Mutations in a minibinder against the RecR Toprim domain

The starting design was an 88-residue helical minibinder that lay with its first helix across the Toprim domain of recombination protein RecR from Lactobacillus helveticus. All structures and binding outcomes described here were computed, and none was measured.

Target sequence: TTIMVVEQPKDLMAFEEMGEYDGLYHVLHGVLSPMDGIGPEEINIKSLITRLQKNDDVKEVILALNSTPEGESTAMYISKLIKPAEIKVTRLAAGLS

Starting binder: MTEDEKILRQFKFLYIWFYILPNQEDQEDEELIKEIIELYKEVKEKVKKAKNEKLSKILEIFSYIYINMKDKEKIKEALKIYEKVINN

The two are predicted to dock like this:
Amino acid sequence: TTIMVVEQPKDLMAFEEMGEYDGLYHVLHGVLSPMDGIGPEEINIKSLITRLQKNDDVKEVILALNSTPEGESTAMYISKLIKPAEIKVTRLAAGLS
Amino acid sequence: MTEDEKILRQFKFLYIWFYILPNQEDQEDEELIKEIIELYKEVKEKVKKAKNEKLSKILEIFSYIYINMKDKEKIKEALKIYEKVINN
Repeated sequence: TTIMVVEQPKDLMAFEEMGEYDGLYHVLHGVLSPMDGIGPEEINIKSLITRLQKNDDVKEVILALNSTPEGESTAMYISKLIKPAEIKVTRLAAGLS
Repeated sequence: MTEDEKILRQFKFLYIWFYILPNQEDQEDEELIKEIIELYKEVKEKVKKAKNEKLSKILEIFSYIYINMKDKEKIKEALKIYEKVINN
């Protein structure tokens, strides 16, 4: 089972319109932003961890965040955070444009 | 997966949760604490049944962390010990 992590619901809809992905989604509803005071507890990162913890059939997480500094920062944080769980993490190079 | 492999996987998530806990702002996250308590209790019961010395050693490390959840430095120190144990 694969979960694709996206920033916003509109990103999910864009990927569904493309029709090339048939896995599950996890919507963060934001990105890490030190300037705006948005940390990990302000967005759906903990719920992602819980979802991975409770579903041992998830073999891959795809990080499909935007190619902004905040999106890259968020992808890096999530990748580093879940590395100990030894789940395959794939980062899309461009995200949505 | 074997039962021992499932227990080890659960320890990996306890590691992740305890890694997050000391890096939070001054407010305690009640939902995070609840997740840690639930996972710790489940793992503790499973390890008692497993009769596996390595898993018992790992449980002792997390039991130390669990008792010292308010001490950021003790959590960080114990997680480094866990890392040594899990890697060999």

In the binder's first helix, Phe13, Ile16, Trp17 and Ile20 covered a largely nonpolar, helical patch that included target Ile49, Leu52, Leu81, Pro84 and Ala85, with binder Tyr15 also resting on Pro84. Binder Arg9 hydrogen-bonded to the backbone of target Leu52 and Gln53, and binder Lys12 formed a salt bridge with target Glu86. In the loop that followed, binder Glu25 lay near the like charge of target Glu41, while binder Asp29 paired with target Lys46. Elsewhere, binder Met1 touched target Asp56, and binder Leu39 met target Gln53.

Step 1 made Phe11→Leu in the binder's first helix, and predicted binding was much stronger. Neither side chain had a lasting contact with the target, so the contacts did not explain the gain. This variant became the working design, the best so far and the base for further mutations.

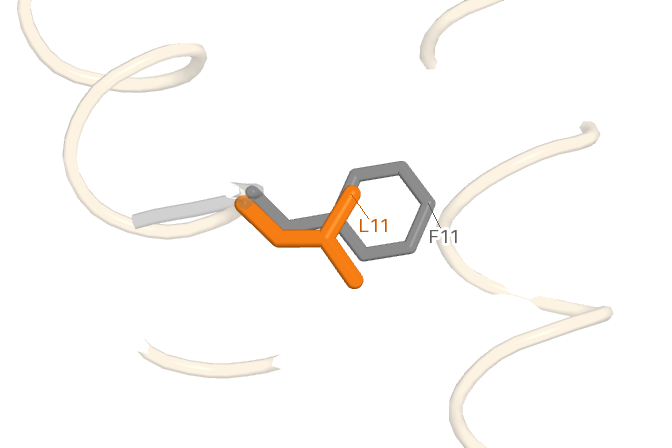
Phe11→Leu is shown with the old side chain gray and the new one orange; target residues, blue in close-ups, are too distant to appear here. Each close-up shows one of several predicted models, with close polar atoms joined by dashes; a bond that most other predictions lack is treated as absent in the text.

Step 2 combined Tyr19→Phe in the first helix with Glu25→Pro in the loop, and the variant was predicted to bind worse. Tyr19 had rested against target Leu81, which phenylalanine only grazed. Proline lay against target Glu41 and removed the like charge, but a backbone hydrogen bond to that residue was lost. Either mutation could have been responsible, and neither was kept.

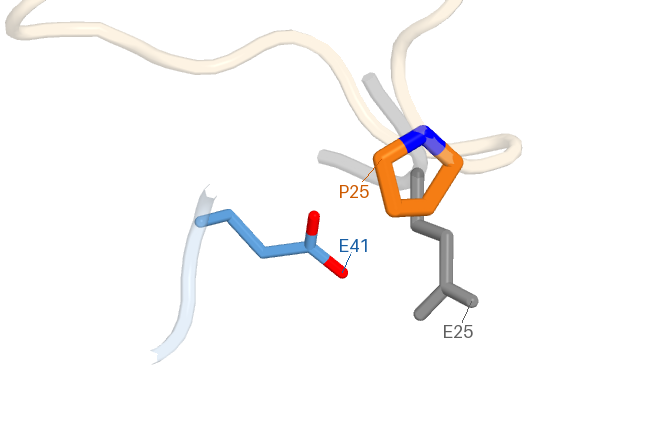
Binder Glu25→Pro is shown beside target Glu41.

In step 3, Arg9→His in the first helix was predicted to diminish binding greatly. Histidine still touched target Asp56 but lacked arginine's hydrogen bonds to the backbone of target Leu52 and Gln53, probably because it was too short to reach the carbonyl oxygens. A new contact between binder Phe13 and target Ile87 did not compensate, and Arg9 stayed.

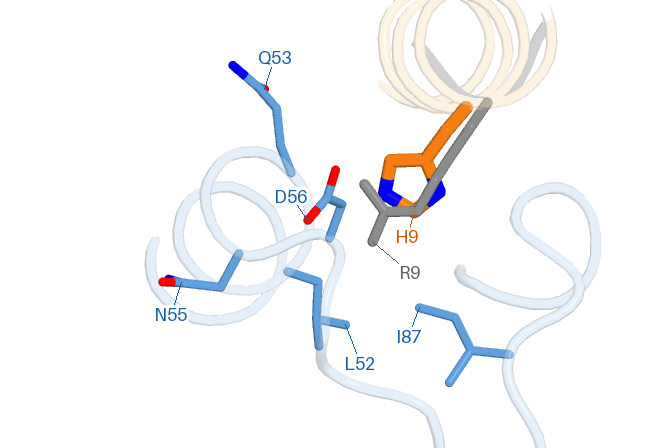
Binder Arg9→His is shown with target Leu52, Gln53, Asn55, Asp56 and Ile87.

Step 4 paired Phe13→Ser with Ile16→Tyr, and predicted binding was far weaker. Phe13 had nestled among target Ile49, Leu52, Gln53 and Ala85, and Ile16 among target Ile49, Leu81 and Pro84. The variant could not be placed reliably on the target. Serine may have left nonpolar surface uncovered, or tyrosine may have crowded it. Both mutations were dropped.

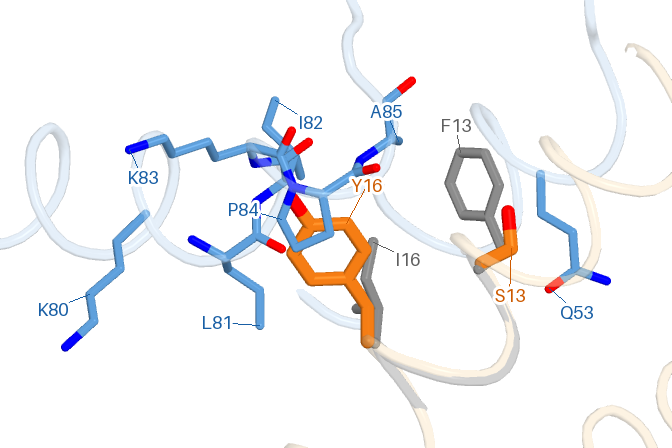
Binder Phe13→Ser and Ile16→Tyr are overlaid on the earlier pose, near target Gln53, Leu81, Pro84 and Ala85.

Step 5 introduced Lys12→Arg in the first helix and Ile65→Ala in the third, which together were predicted to boost binding. Arginine preserved the contacts with target Pro84 and Ala85 and the salt bridge to target Glu86, and now also lay against that glutamate, as its broad, flat charged group might favor. Binder Glu35 gained a hydrogen bond to target Thr50. Position 65 had no persistent target contact, though its contribution could not be separated out. Both mutations entered the working design.

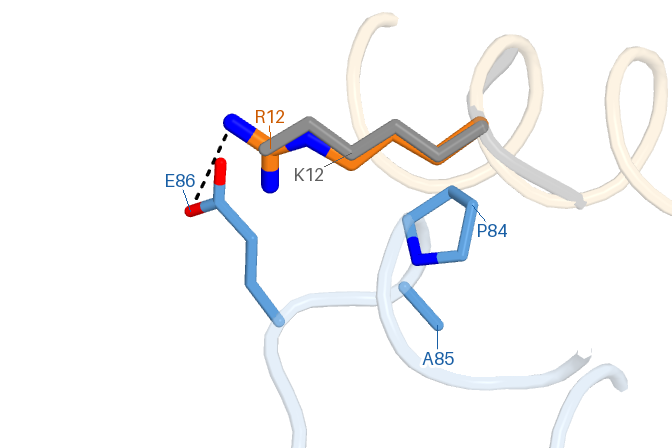
Binder Lys12→Arg is shown with target Pro84, Ala85 and Glu86.

With Phe13→Gln and Ile16→Ala in step 6, the binder was predicted to bind much more weakly. The original side chains had shared target Ile49 and covered the surface around it, whereas the variant had no dependable pose. A polar amide and a lone methyl group probably buried too little of this hydrophobic patch. The working design was unchanged.

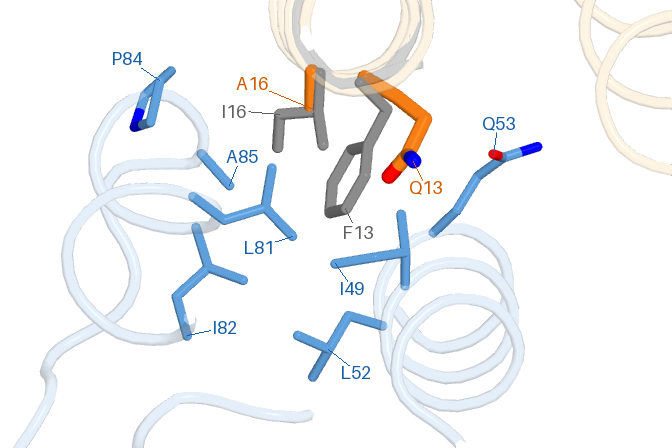
Binder Phe13→Gln and Ile16→Ala are overlaid on the earlier pose, near target Ile49, Leu52, Leu81 and Pro84.

Step 7 tried Tyr19→Ser in the first helix and Gln24→Gly in the loop, and predicted binding was about the same. Serine only brushed target Leu81, and glycine gave up glutamine's faint contacts with target Glu41 and Lys46. Binder Ile20 also left target Leu81, while binder Ile16 picked up target Ala85. The result suggested that neither replaced side chain was essential, but the mutations were not carried forward.

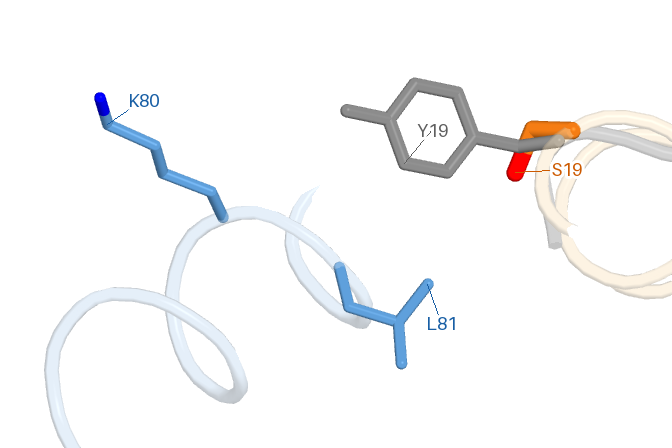
Binder Tyr19→Ser is shown beside target Lys80 and Leu81.

Step 8 made Phe13→Tyr and Trp17→Thr in the first helix, and the variant was predicted to bind far worse. Trp17 had spanned target Lys46, Ile49 and Thr50 and hydrogen-bonded to target Gln53. No trustworthy placement emerged for the variant. Threonine was probably too small to replace the indole ring, and the added hydroxyl at position 13 may have been costly to bury. Neither was adopted.

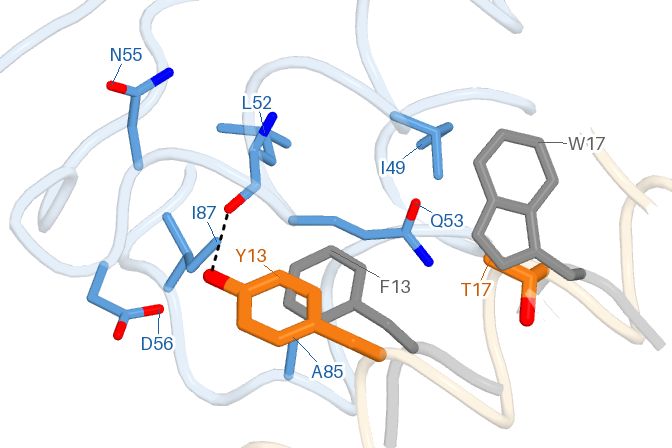
Binder Phe13→Tyr and Trp17→Thr are shown near target Ile49, Leu52, Gln53 and Ala85.

In step 9, Arg9→Leu in the first helix and Glu35→Leu in the second were predicted to diminish binding sharply. Leucine side chains could not reproduce the hydrogen bonds from Arg9 to the target backbone or from Glu35 to target Thr50. The binder took a different pose, with its Leu9 on target Pro69 and its Leu35 on target Met76, suggesting that one or both polar residues had helped set its position. The pair was discarded.

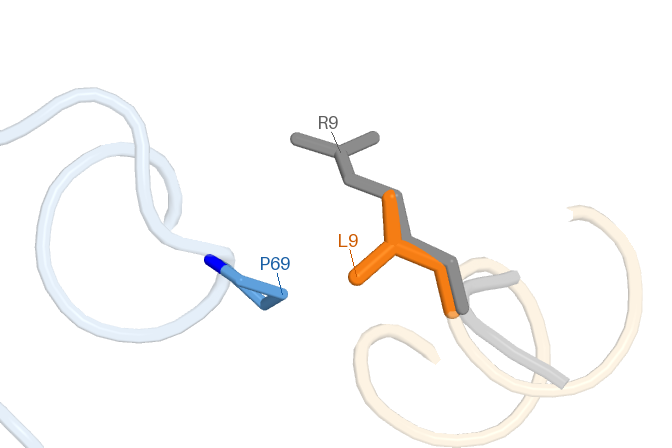
Binder Arg9→Leu is shown near target Pro69, with the old binder overlaid on the new pose.

Step 10 brought Asp26→Phe in the loop and Glu38→Asp in the second helix, and the design was predicted to bind more tightly. Asp26 had hardly reached target Glu41, whereas phenylalanine settled against target Pro40, Glu41 and Lys46. A ring plausibly suited the proline and the carbon stems of the charged residues better than another acid did. Binder Ile16, Glu25 and Asp29 also gained contact with target Ala85, Glu41 and Lys46, respectively. Position 38 stayed out of regular contact, but neither mutation was tested alone. Both joined the working design.

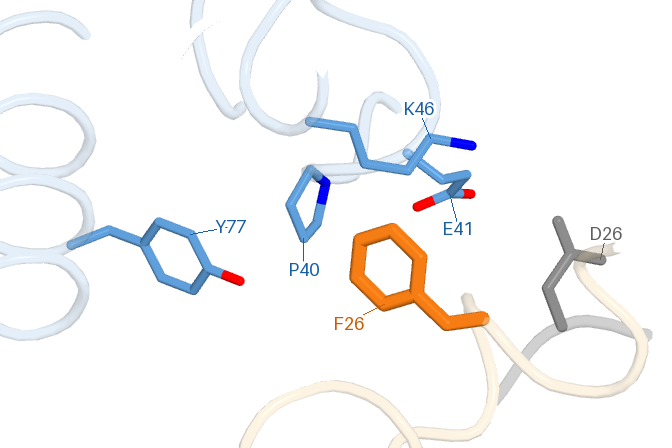
Binder Asp26→Phe is shown with target Pro40, Glu41, Lys46 and Tyr77, with the old binder overlaid on the new pose.

Step 11 combined Arg12→Pro with Ile16→Arg, and predicted binding was much weaker. The variant had no well-defined position on the target. Proline could not supply the salt bridge to target Glu86 and may have distorted the first helix, while arginine would have put a charge where Ile16 had met target Ile49 and Leu81. The working design kept Arg12 and Ile16.

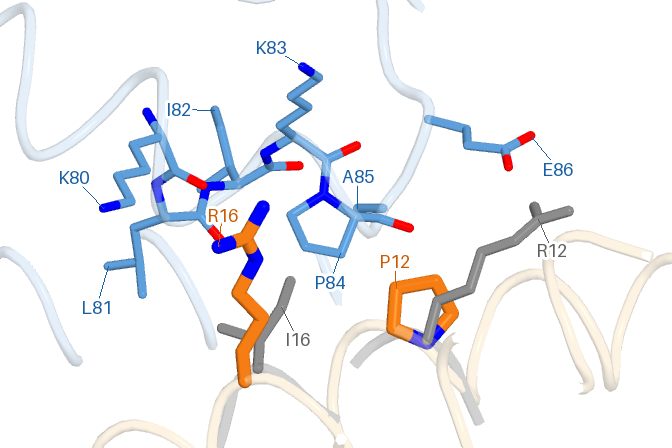
Binder Arg12→Pro and Ile16→Arg are overlaid on the earlier pose, beside target Lys80 through Glu86.

In step 12, Leu39→Val in the second helix was predicted to diminish binding greatly. Leucine had leaned on target Gln53, which the shorter valine scarcely reached. Binder Glu35 lost its hydrogen bond to target Thr50, although binder Gln10 gained one to the backbone of target Gln53. Valine branches close to the backbone and may have altered how this helix sat, which could explain so large an effect from so small a change. Leu39 was retained.

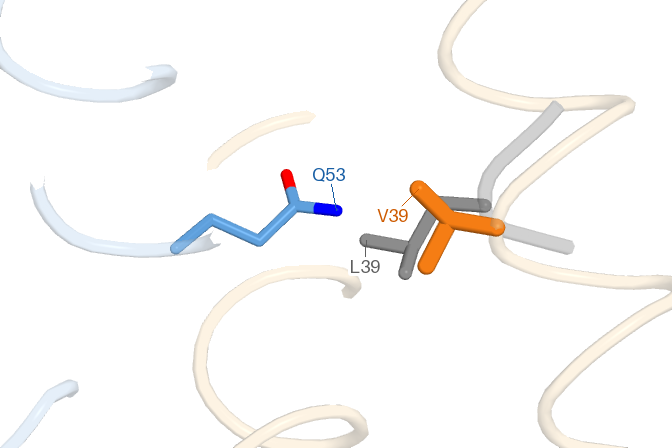
Binder Leu39→Val is shown beside target Gln53.

Step 13 made Arg9→Thr, and the binder was predicted to bind far more weakly. Arginine by now hydrogen-bonded to the backbone of target Asn55 as well as Leu52 and Gln53, while threonine held no stable contact. Binder Met1, Phe13 and Glu35 also lost their links to target Asp56, Ile49 and Thr50, respectively. As with histidine and leucine, the replacement seemed to lack arginine's combination of reach and hydrogen-bond donors, and it was set aside.

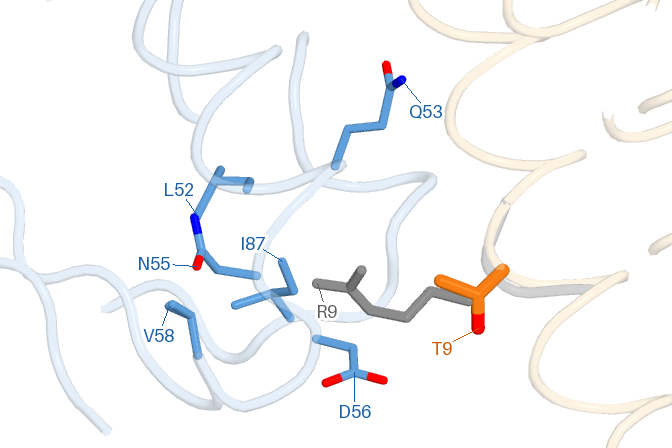
Binder Arg9→Thr is shown near target Leu52, Gln53, Asn55 and Asp56.

With Tyr15→Leu in step 14, the design was predicted to bind much worse. This first-helix tyrosine had lain against target Pro84, and the variant could not be positioned with confidence. Aromatic rings often stack favorably on proline, which leucine may have failed to mimic, although that contact alone did not clearly account for the size of the loss. Tyr15 remained.

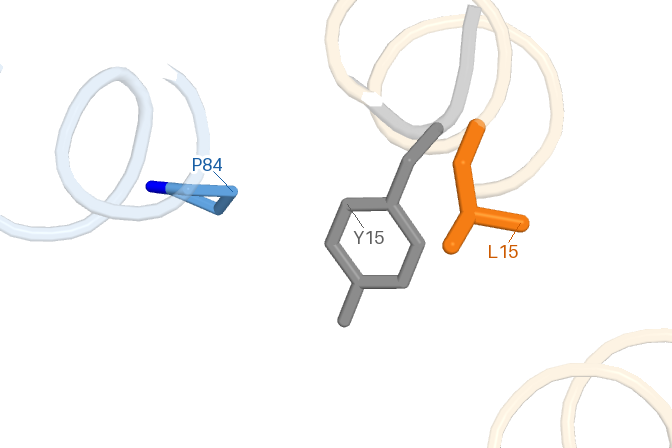
Binder Tyr15→Leu is overlaid on the earlier pose, beside target Pro84.

Step 15 tested Ile16→Ala alone, and predicted binding was far weaker. Isoleucine had bridged target Ile49, Leu81, Pro84 and Ala85, and with alanine no reliable pose was found. Shortening this side chain was thus enough to unsettle the modelled complex even with binder Phe13 present, probably by leaving a gap in the hydrophobic center. Ile16 was kept.

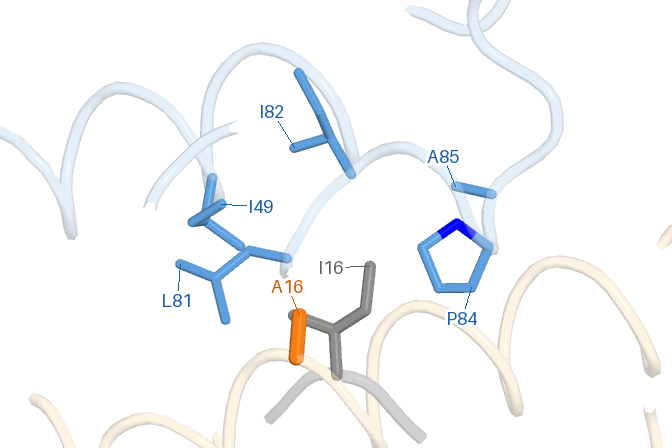
Binder Ile16→Ala is shown with target Ile49, Leu81, Ile82, Pro84 and Ala85.

Step 16 changed the loop with Glu25→Asn and Asp29→Pro, and the variant was predicted to bind more weakly. Glu25 had rested on target Pro40 and Glu41, and Asp29 had formed a salt bridge with target Lys46. Neither replacement engaged the target consistently. Binder Phe26 also came away from target Pro40, and binder Glu35 from target Thr50. The lost charge pair, a reshaped loop or both may have been the cause, and the mutations were left out.

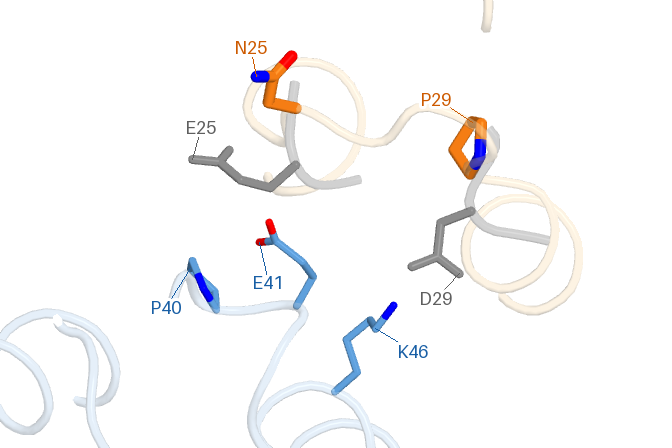
Binder Glu25→Asn and Asp29→Pro are shown with target Pro40, Glu41 and Lys46.

In step 17, Arg12→Gly and Tyr19→Gln were predicted to diminish binding severely. Glycine lost the salt bridge to target Glu86 and only skimmed target Pro84, and glutamine made little contact with target Leu81. Binder Arg9 lost its hydrogen bonds to target Gln53 and Asn55, and binder Met1 left target Asp56, though binder Glu35 gained a salt bridge to target Lys54. Since serine had been tolerated at position 19 in step 7, the helix-loosening glycine was the likelier cause, but it was not isolated. Neither mutation was kept.

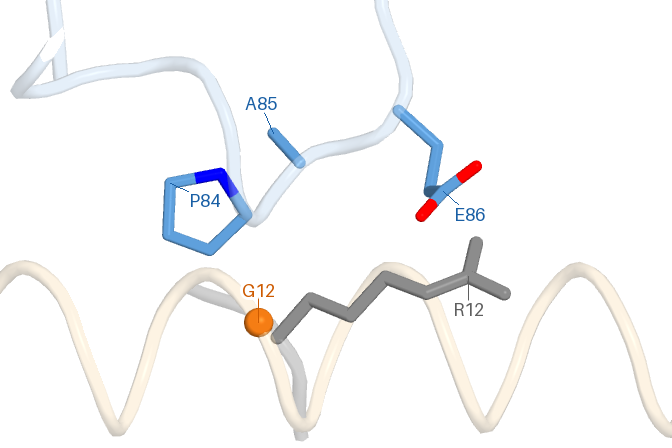
Binder Arg12→Gly is shown with target Pro84, Ala85 and Glu86.

The best design overall was the working design from step 10, carrying Phe11→Leu, Lys12→Arg, Asp26→Phe, Glu38→Asp and Ile65→Ala. It was predicted to bind far better than the starting design, and its interface was modelled with confidence.

Final binder: MTEDEKILRQLRFLYIWFYILPNQEFQEDEELIKEIIDLYKEVKEKVKKAKNEKLSKILEIFSYAYINMKDKEKIKEALKIYEKVINN

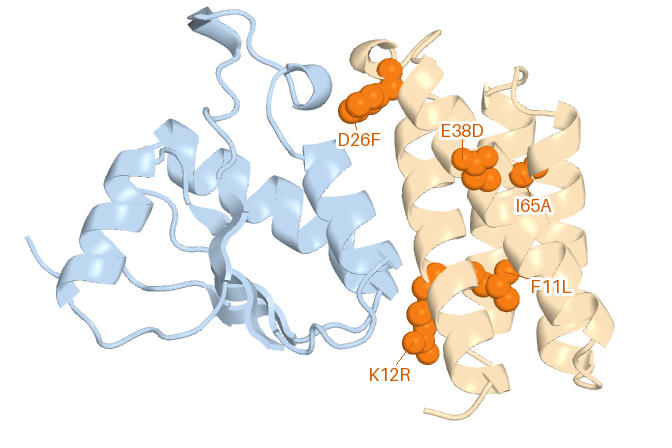
The whole final complex is shown with the target pale blue, the binder pale orange and the side chains that differ from the start as orange spheres.

Against this target, the predictions favored a binder helix with large hydrophobic side chains over the patch around target Ile49, Leu81 and Pro84. Single mutations supported a bulky nonpolar residue at binder position 16 and an aromatic one at 15, while the evidence for binder Phe13 and Trp17 came from paired mutations. At the edge of the patch, they favored long, positively charged side chains, with binder Arg9 reaching the target backbone around Gln53 and binder Arg12 pairing with target Glu86.

Beyond that helix, the predictions favored binder Leu39 against target Gln53 and, on the evidence of paired mutations, a binder loop with aromatic Phe26 near target Pro40 and acidic Asp29 near target Lys46. Leucine was strongly preferred to phenylalanine at binder position 11, for no reason visible in the contacts, while positions 19 and 24 appeared more forgiving. The changes they disfavored were shortening binder Arg9 or Leu39, putting small, polar or charged residues into the center of the hydrophobic face and, less certainly, placing proline or glycine at position 12 or proline in the loop.